Researcher: The target is the pyridoxamine 5'-phosphate oxidase N-terminal domain-containing protein from Actinomycetes, with this sequence: MSTYRVDPGDPDAAYLAFWRERHLCTLTTLRADGSPHVVPVGVTYDPEARIARVITRSGSAKARHVRAAGDVGARVAVCQLEGARWATLEGLGRVYEDRERVAEAERRYAERYGRQPRPNPLRVVIEIELTGALGRG

The starting minibinder is: ELEELIFALLQADDDLDEIDGLRIMFEDFIKRQAASGGGNSPEVIIARIIFAYLEARLDYLQRRNEREARNR

Predicted complex (target, then binder):
């Protein structure tokens, strides 16, 4: 049994506060052979929509891995740690290139990280439809 | 903390958004150390050098992405 399971649509206040603090996260995606690819990313978490967001370059390895899964979505996870505090969000990732979704991701990134992301005309957003959450904020 | 940030930097690819996130984390580390009276420690000196490198790296990546977008 796990005492660390969280409803990604209804986290408690401490869990949500941890995702609002400025922390570097990891994103895990799967290569074609099933091996994990793990890189540092910024993450924003929207529990009302049950979405987490990662901005990245269109040609990045993480974007290619997620695109390879097609419309069904790529199994992905993001995690952040600080001492005894940790939080993981899990779900199905999809890449979006439309200006509206990218702009929303940029606004949320700026809110969490305190700075507008640098201009990047190749920017896309990985939206993660959340299916699970773990941790202790 | 500095060791973890350096490790993350070594794992980052040529994605501008990853490098920008790392730059923000190095800047936050430097600011926290200065606020706690540790602004001249060896770790902070190293972090400032890496921060300057990341600024230059970001300028390069931004120009490259703009060039690539024109050529698509």
């Amino acid at each position: 049994m796990s005492t660390y399971r969280v409803d990604p649509g209804d986290p408690d206040a401490a869990y949500l506060a941890f995702w609002r603090e400025r922390h570097l996260c990891t994103l895990t995606t799967l290569r074609a052979d099933g091996s994990p690819h793990v890189v540092p990313v910024g993450v924003t978490y929207d529990p009302e929509a049950r979405i987490a967001r990662v901005i990245t370059r269109s040609g990045s390895a993480k974007a290619r891995h997620v695109r390879a899964a097609g419309d069904v979505g790529a199994r992905v996870a993001v995690c952040q740690l600080e001492g005894a505090r940790w939080a993981t969000l899990e779900g199905l990732g999809r890449v979006y290139e439309d200006r509206e979704r990218v702009a929303e991701a940029e606004r949320r990134y700026a809110e969490r990280y305190g700075r507008q992301p640098r201009p990047n005309p190749l920017r896309v957003v990985i939206e993660i439809e959340l299916t699970g959450a773990l941790g202790r904020g | 903390e500095l060791e973890e940030l350096i490790f993350a930097l070594l794992q980052a690819d040529d994605d501008l958004d990853e490098i920008d996130g790392l730059r923000i984390m190095f800047e936050d580390f430097i600011k926290r150390q200065a606020a706690s009276g540790g602004g001249n420690s060896p770790e902070v000196i190293i972090a400032r050098i890496i921060f300057a490198y990341l600024e230059a790296r970001l300028d390069y990546l931004q120009r490259r992405n703009e060039r690539e977008a024109r050529n698509r």

Modeller: Every structure and binding outcome here is a computed prediction, not an experimental measurement.

Researcher: The binder's loop residue A12 only grazes the target's P40. Would you expect A12->W to loosen the binder's hold?

Modeller: No, the predicted hold is about the same. The tryptophan finds no lasting partner on the target, so its bulk apparently adds little. The starting design stays.

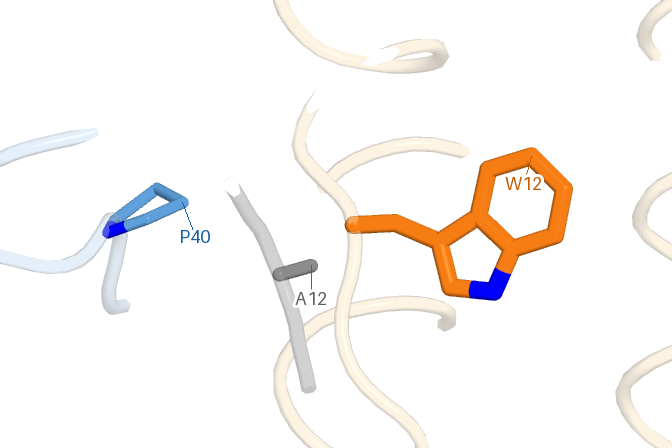
A12->W near the target's P40, with the old side chain in gray, the new one in orange and the target in blue. Dashes in these pictures mark polar contacts in a single prediction; some don't hold up in repeat predictions, and the text doesn't count them.

Researcher: In the binder's third helix, L58 rests against the target's R118. If I introduce L58->K, does binding go down?

Modeller: Yes, predicted binding drops sharply. This mutant cannot be placed reliably on the target, so its contacts are unknown. A plausible cause is repulsion between the lysine and the target's R118.

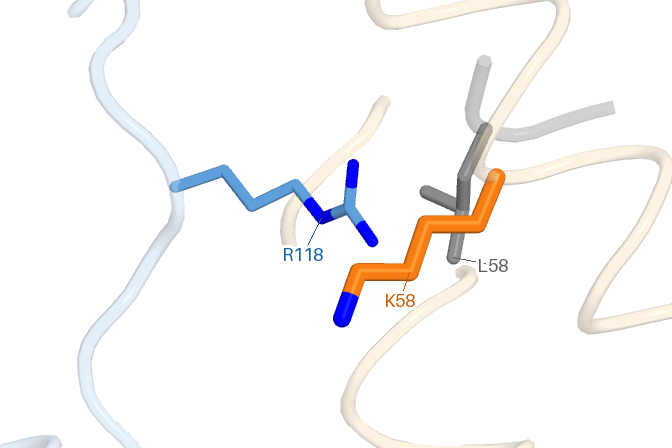
L58->K beside the target's R118.

Researcher: G21, in the binder's second helix, has only a faint contact with the target's Y109. Hypothetically, would G21->F make binding worse or better?

Modeller: Far better, by prediction. The phenylalanine nestles among the target's L24, P40, V41, G42 and Y113, and the binder's I24 now meets that tyrosine too. It probably covers nonpolar surface that glycine, with no side chain, leaves bare. This becomes the best design so far.

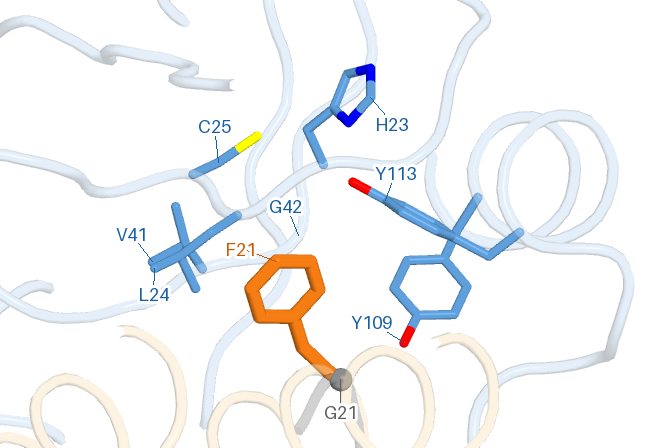
G21->F among the target's L24, V41, G42, Y109 and Y113.

Researcher: In the same helix, E18 touches the target's V39 and forms a salt bridge with its K62. Is complex formation favoured or disfavoured by E18->D?

Modeller: Favoured, in the prediction. The aspartate keeps the salt bridge, while the binder's D13 now touches the target's V39 and also pairs with K62. The shorter side chain may make room for that neighbouring acid. The best design so far now carries G21->F/E18->D.

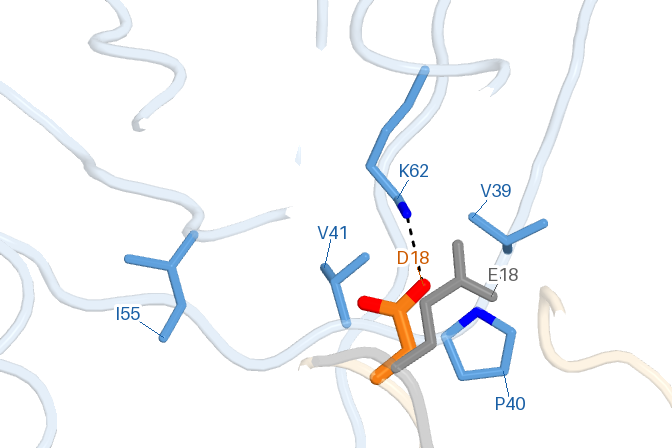
E18->D with the target's V39, P40 and K62.

Researcher: The binder's D20, also in the second helix, lies against the target's R118 and hydrogen bonds to its backbone. What would you expect from D20->E?

Modeller: Expect roughly unchanged binding. The glutamate forms a salt bridge with that arginine in place of the backbone hydrogen bond, which may be an even trade. D20 stays.

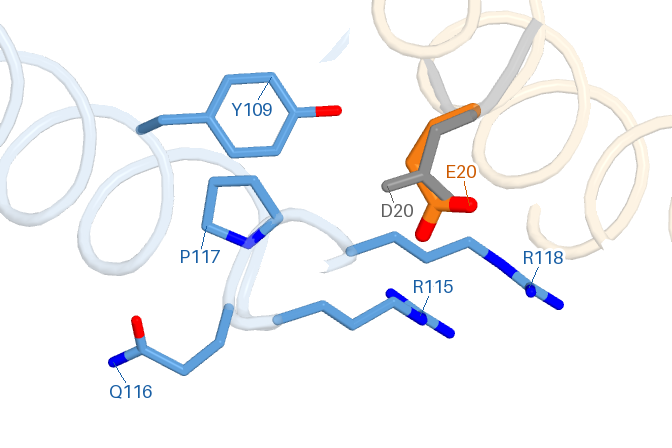
D20->E near the target's Y109, R115 and R118.

Researcher: A8, in the binder's first helix, sits against the target's L24 and P40. Would you expect A8->K to loosen the hold?

Modeller: Yes, the modelled hold loosens. The lysine keeps both neighbours and also reaches the target's T26, but placing a charge against this nonpolar patch probably costs more than the added contact returns.

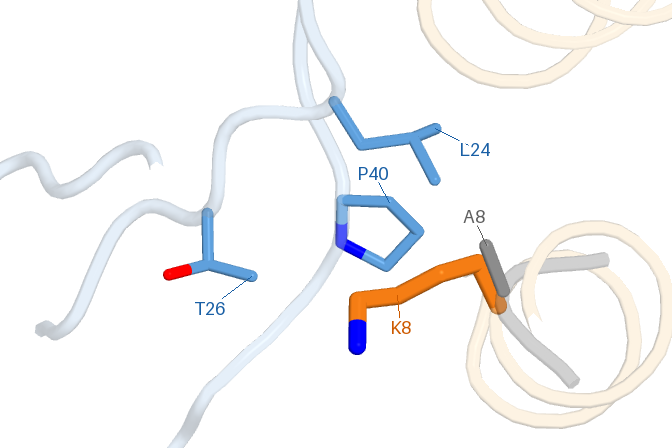
A8->K with the target's L24, T26 and P40.

Researcher: The binder's F21 now contacts the target's L24, V41, G42 and Y113. So if I introduce F21->P, does binding go down?

Modeller: No, it is predicted to hold steady. Proline still touches the target's L24 and G42, though not V41 or Y113. That suggests the advantage over glycine comes from covering this spot, or from a less flexible backbone, and needs no aromatic ring. F21 is retained.

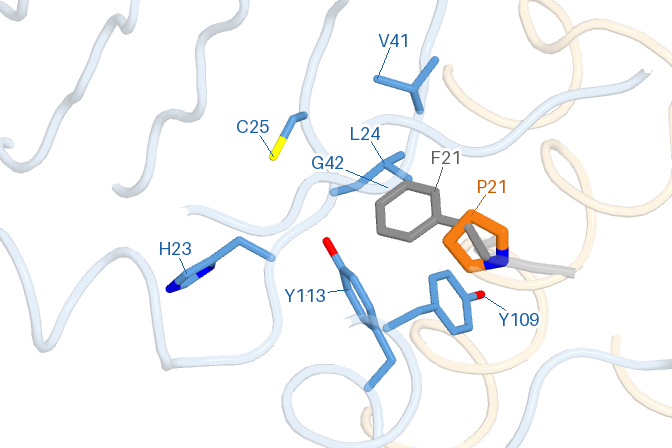
F21->P among the target's L24, V41, G42 and Y113.

Researcher: Back at the binder's D20, with its hydrogen bond to the backbone of the target's R118, would D20->Y make binding worse or better?

Modeller: Neither, as computed. The tyrosine spreads over the target's Y109, R115, P117 and R118 and hydrogen bonds to the backbone of Q116. Meanwhile, the binder's D15 loses its salt bridge to the target's K62, which may offset the gain. The mutation is not kept.

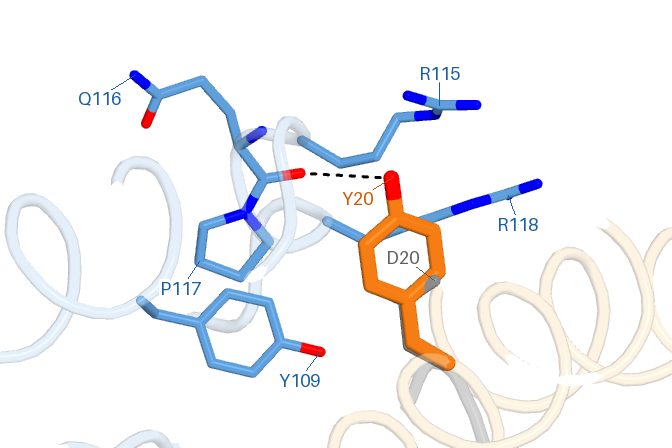
D20->Y alongside the target's Y109, R115, Q116, P117 and R118.

Researcher: Further along the binder's second helix, D28 forms a salt bridge with the target's R22. Is complex formation favoured or disfavoured by D28->W?

Modeller: It is predicted to be disfavoured. The tryptophan leans on that arginine, but the salt bridge is gone. This site seems to value an opposite charge over a broad ring.

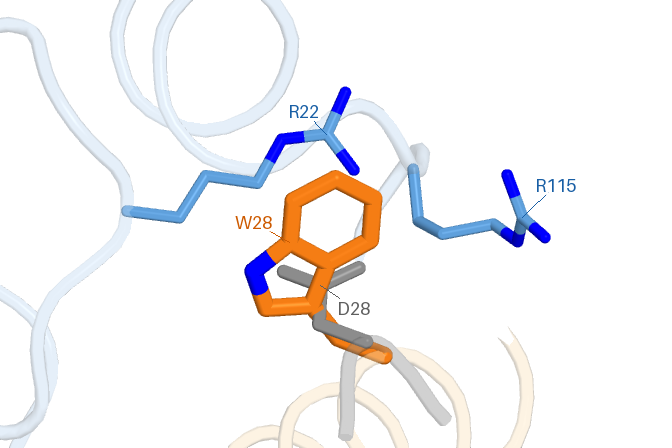
D28->W near the target's R22 and R115.

Researcher: The binder's loop residue D13 touches the target's V39 and pairs with its K62. What would you expect if D13->I were applied?

Modeller: Expect weaker binding, likely. The isoleucine makes no stable contact with the target, and the binder's L5 and A8 also leave the target's L24. Losing the charge pair probably deprives the loop of an anchor.

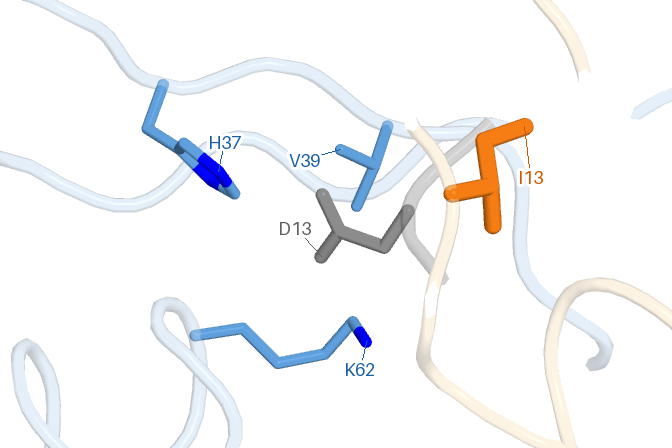
D13->I with the target's H37, V39 and K62.

Researcher: N65, in the binder's third helix, hydrogen bonds to the target's N120 and touches its L122. Would N65->V loosen the hold?

Modeller: Yes, it loosens in the prediction. Valine still meets the leucine, but its side chain cannot hydrogen bond. New contacts appear elsewhere, including one between the binder's A69 and the target's L122, yet they apparently fail to replace the polar link.

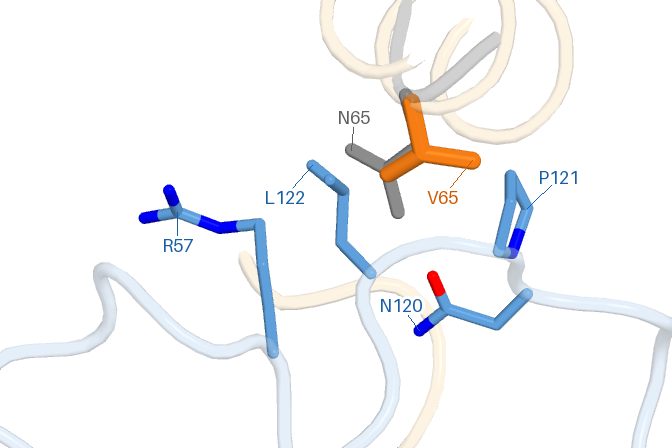
N65->V beside the target's N120, P121 and L122.

Researcher: The binder's loop residue D15 hydrogen bonds to the target's T56 and the backbone of R57, and forms a salt bridge with its K62. If I introduce D15->E, does binding go down?

Modeller: No, predicted binding goes up. The glutamate gives up those bonds to lie along the target's R57 and S60, forming a salt bridge with the arginine, as the binder's E68 now does too. The extra length probably helps the acid reach that positive charge. The best design so far becomes G21->F/E18->D/D15->E.

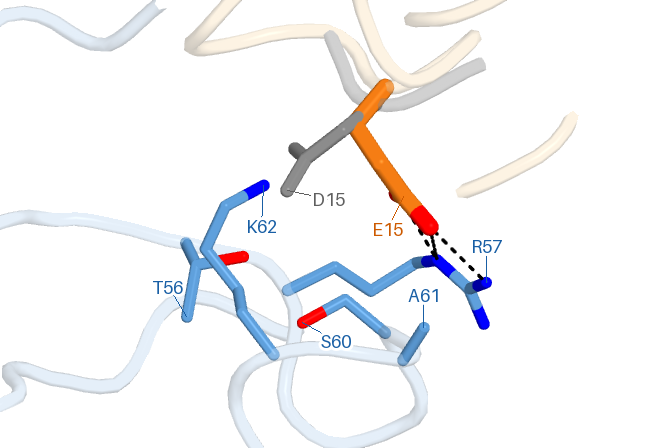
D15->E among the target's T56, R57, S60 and K62.

Researcher: The binder's L58 still rests on the target's R118. Hypothetically, would L58->F make binding worse or better?

Modeller: Worse, as modelled. The ring keeps that contact, but the binder's L16 loses touch with the same arginine, and its D17 loses a hydrogen bond to the target's N120. The larger side chain may disturb the fit around this target loop.

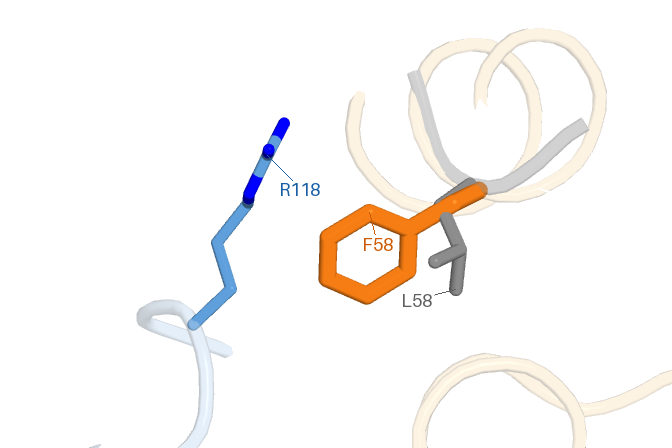
L58->F beside the target's R118.

Researcher: The binder's D18 pairs with the target's K62. Is complex formation favoured or disfavoured by D18->Q?

Modeller: Strongly disfavoured, the prediction says. The glutamine touches the target's V39 and P40 but cannot form the salt bridge, and the binder's E15 also loses its bridge to the target's R57. Both acids tried here pair with the lysine, so the negative charge is probably what matters most.

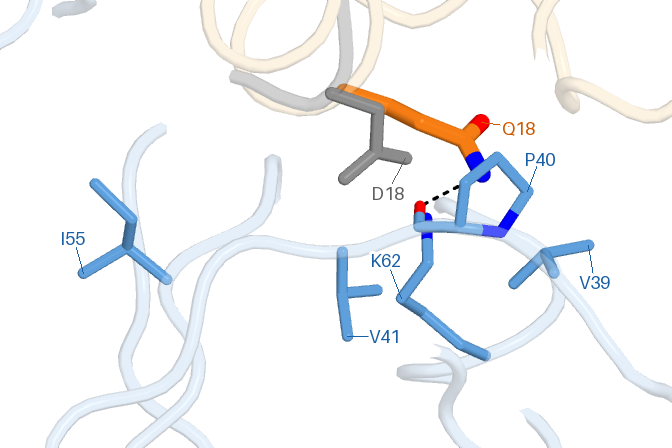
D18->Q with the target's V39, P40 and K62.

Researcher: In the best design so far, the binder's D20 hydrogen bonds to the target's Y109. What would you expect from D20->M?

Modeller: Expect about the same binding. Methionine exchanges the hydrogen bond for close contact with the target's Y109, P117 and R118. With glutamate and tyrosine also making little difference, this position looks tolerant. D20 remains.

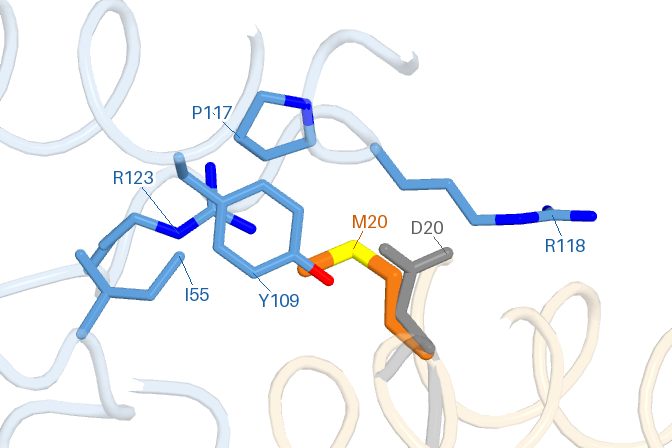
D20->M near the target's Y109, P117 and R118.

Researcher: Would you expect L58->A, which shortens the binder side chain lying against the target's R118, to loosen the hold?

Modeller: No, the computed hold is essentially unchanged. Alanine still touches the arginine, and the binder's D20 gains a salt bridge to it. Leucine's full size seems dispensable, whereas extra bulk or positive charge appears harmful. L58 stays.

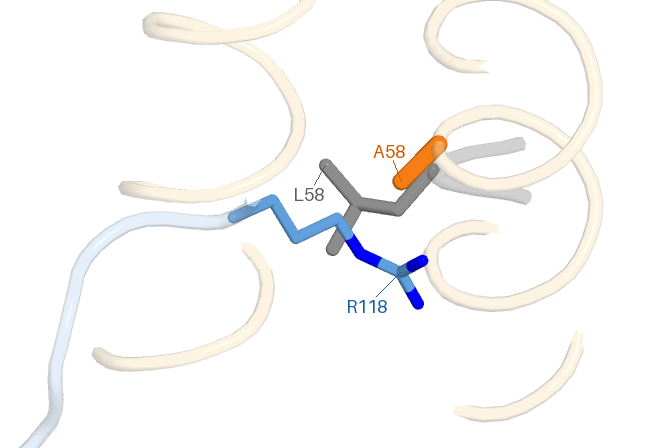
L58->A beside the target's R118.

Researcher: E27, in the binder's second helix, forms a salt bridge with the target's R115. So with E27->Q, does binding go down?

Modeller: No, it holds steady in the prediction. Glutamine hydrogen bonds to the same arginine, so a neutral polar partner seems sufficient here. The best design so far keeps E27.

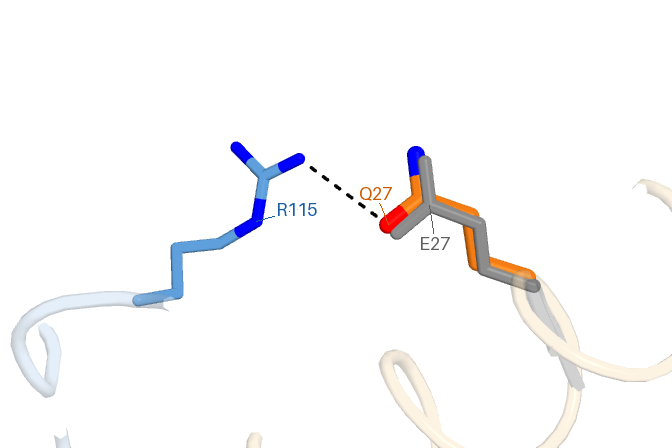
E27->Q next to the target's R115.

Researcher: The binder's E15 lies along the target's R57 and S60 and pairs with that arginine's charge. Would E15->F make binding worse or better?

Modeller: Far worse, by prediction. Phenylalanine touches the same residues but forms no salt bridge, and the binder's D13 loses its contacts with the target's H37 and V39. Filling the space is apparently no substitute for an acid in this loop.

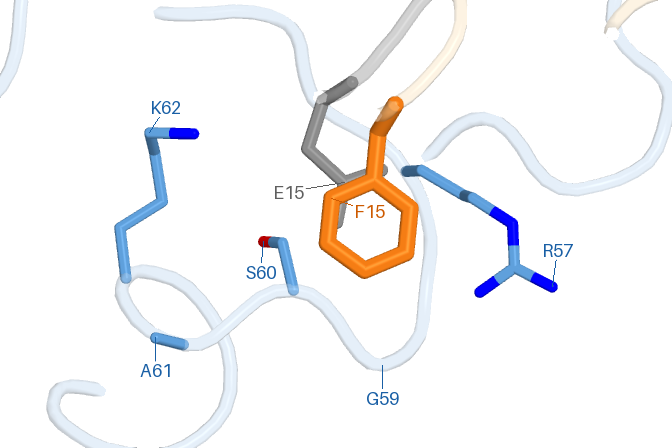
E15->F among the target's R57, S60 and K62.

Researcher: Which design comes out best overall?

Modeller: The one carrying G21->F/E18->D/D15->E, which is predicted to bind far better than the start, with a confidently modelled interface. Its sequence is: ELEELIFALLQADDELDDIDFLRIMFEDFIKRQAASGGGNSPEVIIARIIFAYLEARLDYLQRRNEREARNR

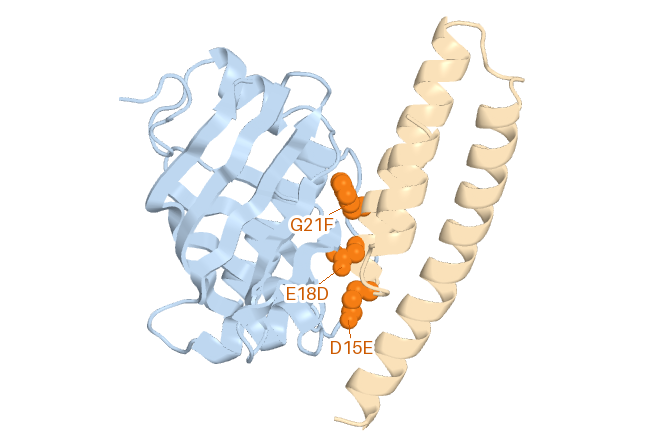
The whole final complex, with the target in pale blue, the binder in pale orange and the side chains from G21->F/E18->D/D15->E as orange spheres.

Researcher: What does this target want from a binder?

Modeller: The predictions favour acids facing its positive charges, next to a well-covered nonpolar patch. Aspartates at binder positions 13 and 18 pair with the target's K62, glutamate at 15 with its R57, and aspartate at 28 with its R22. Length matters as well as charge: the longer acid is preferred at 15 and the shorter at 18. The binder's D17 also pairs with the target's R123, and its E55 and D59 with the target's R118, though no mutant tests those positions.

Binder position 21 does best with a nonpolar side chain against the target's L24 and G42, and phenylalanine and proline serve about equally. Alanine suits position 8, and a hydrogen-bonding asparagine suits 65. Position 20 accepts varied chemistry, 27 accepts glutamine, and 58 takes leucine or alanine.

The predictions argue against lysine at binder positions 8 and 58, a bulky ring at 58, and valine at 65. Above all, they favour keeping the acids at 13, 15, 18 and 28, where every neutral replacement tried weakens modelled binding, most severely at 15 and 18.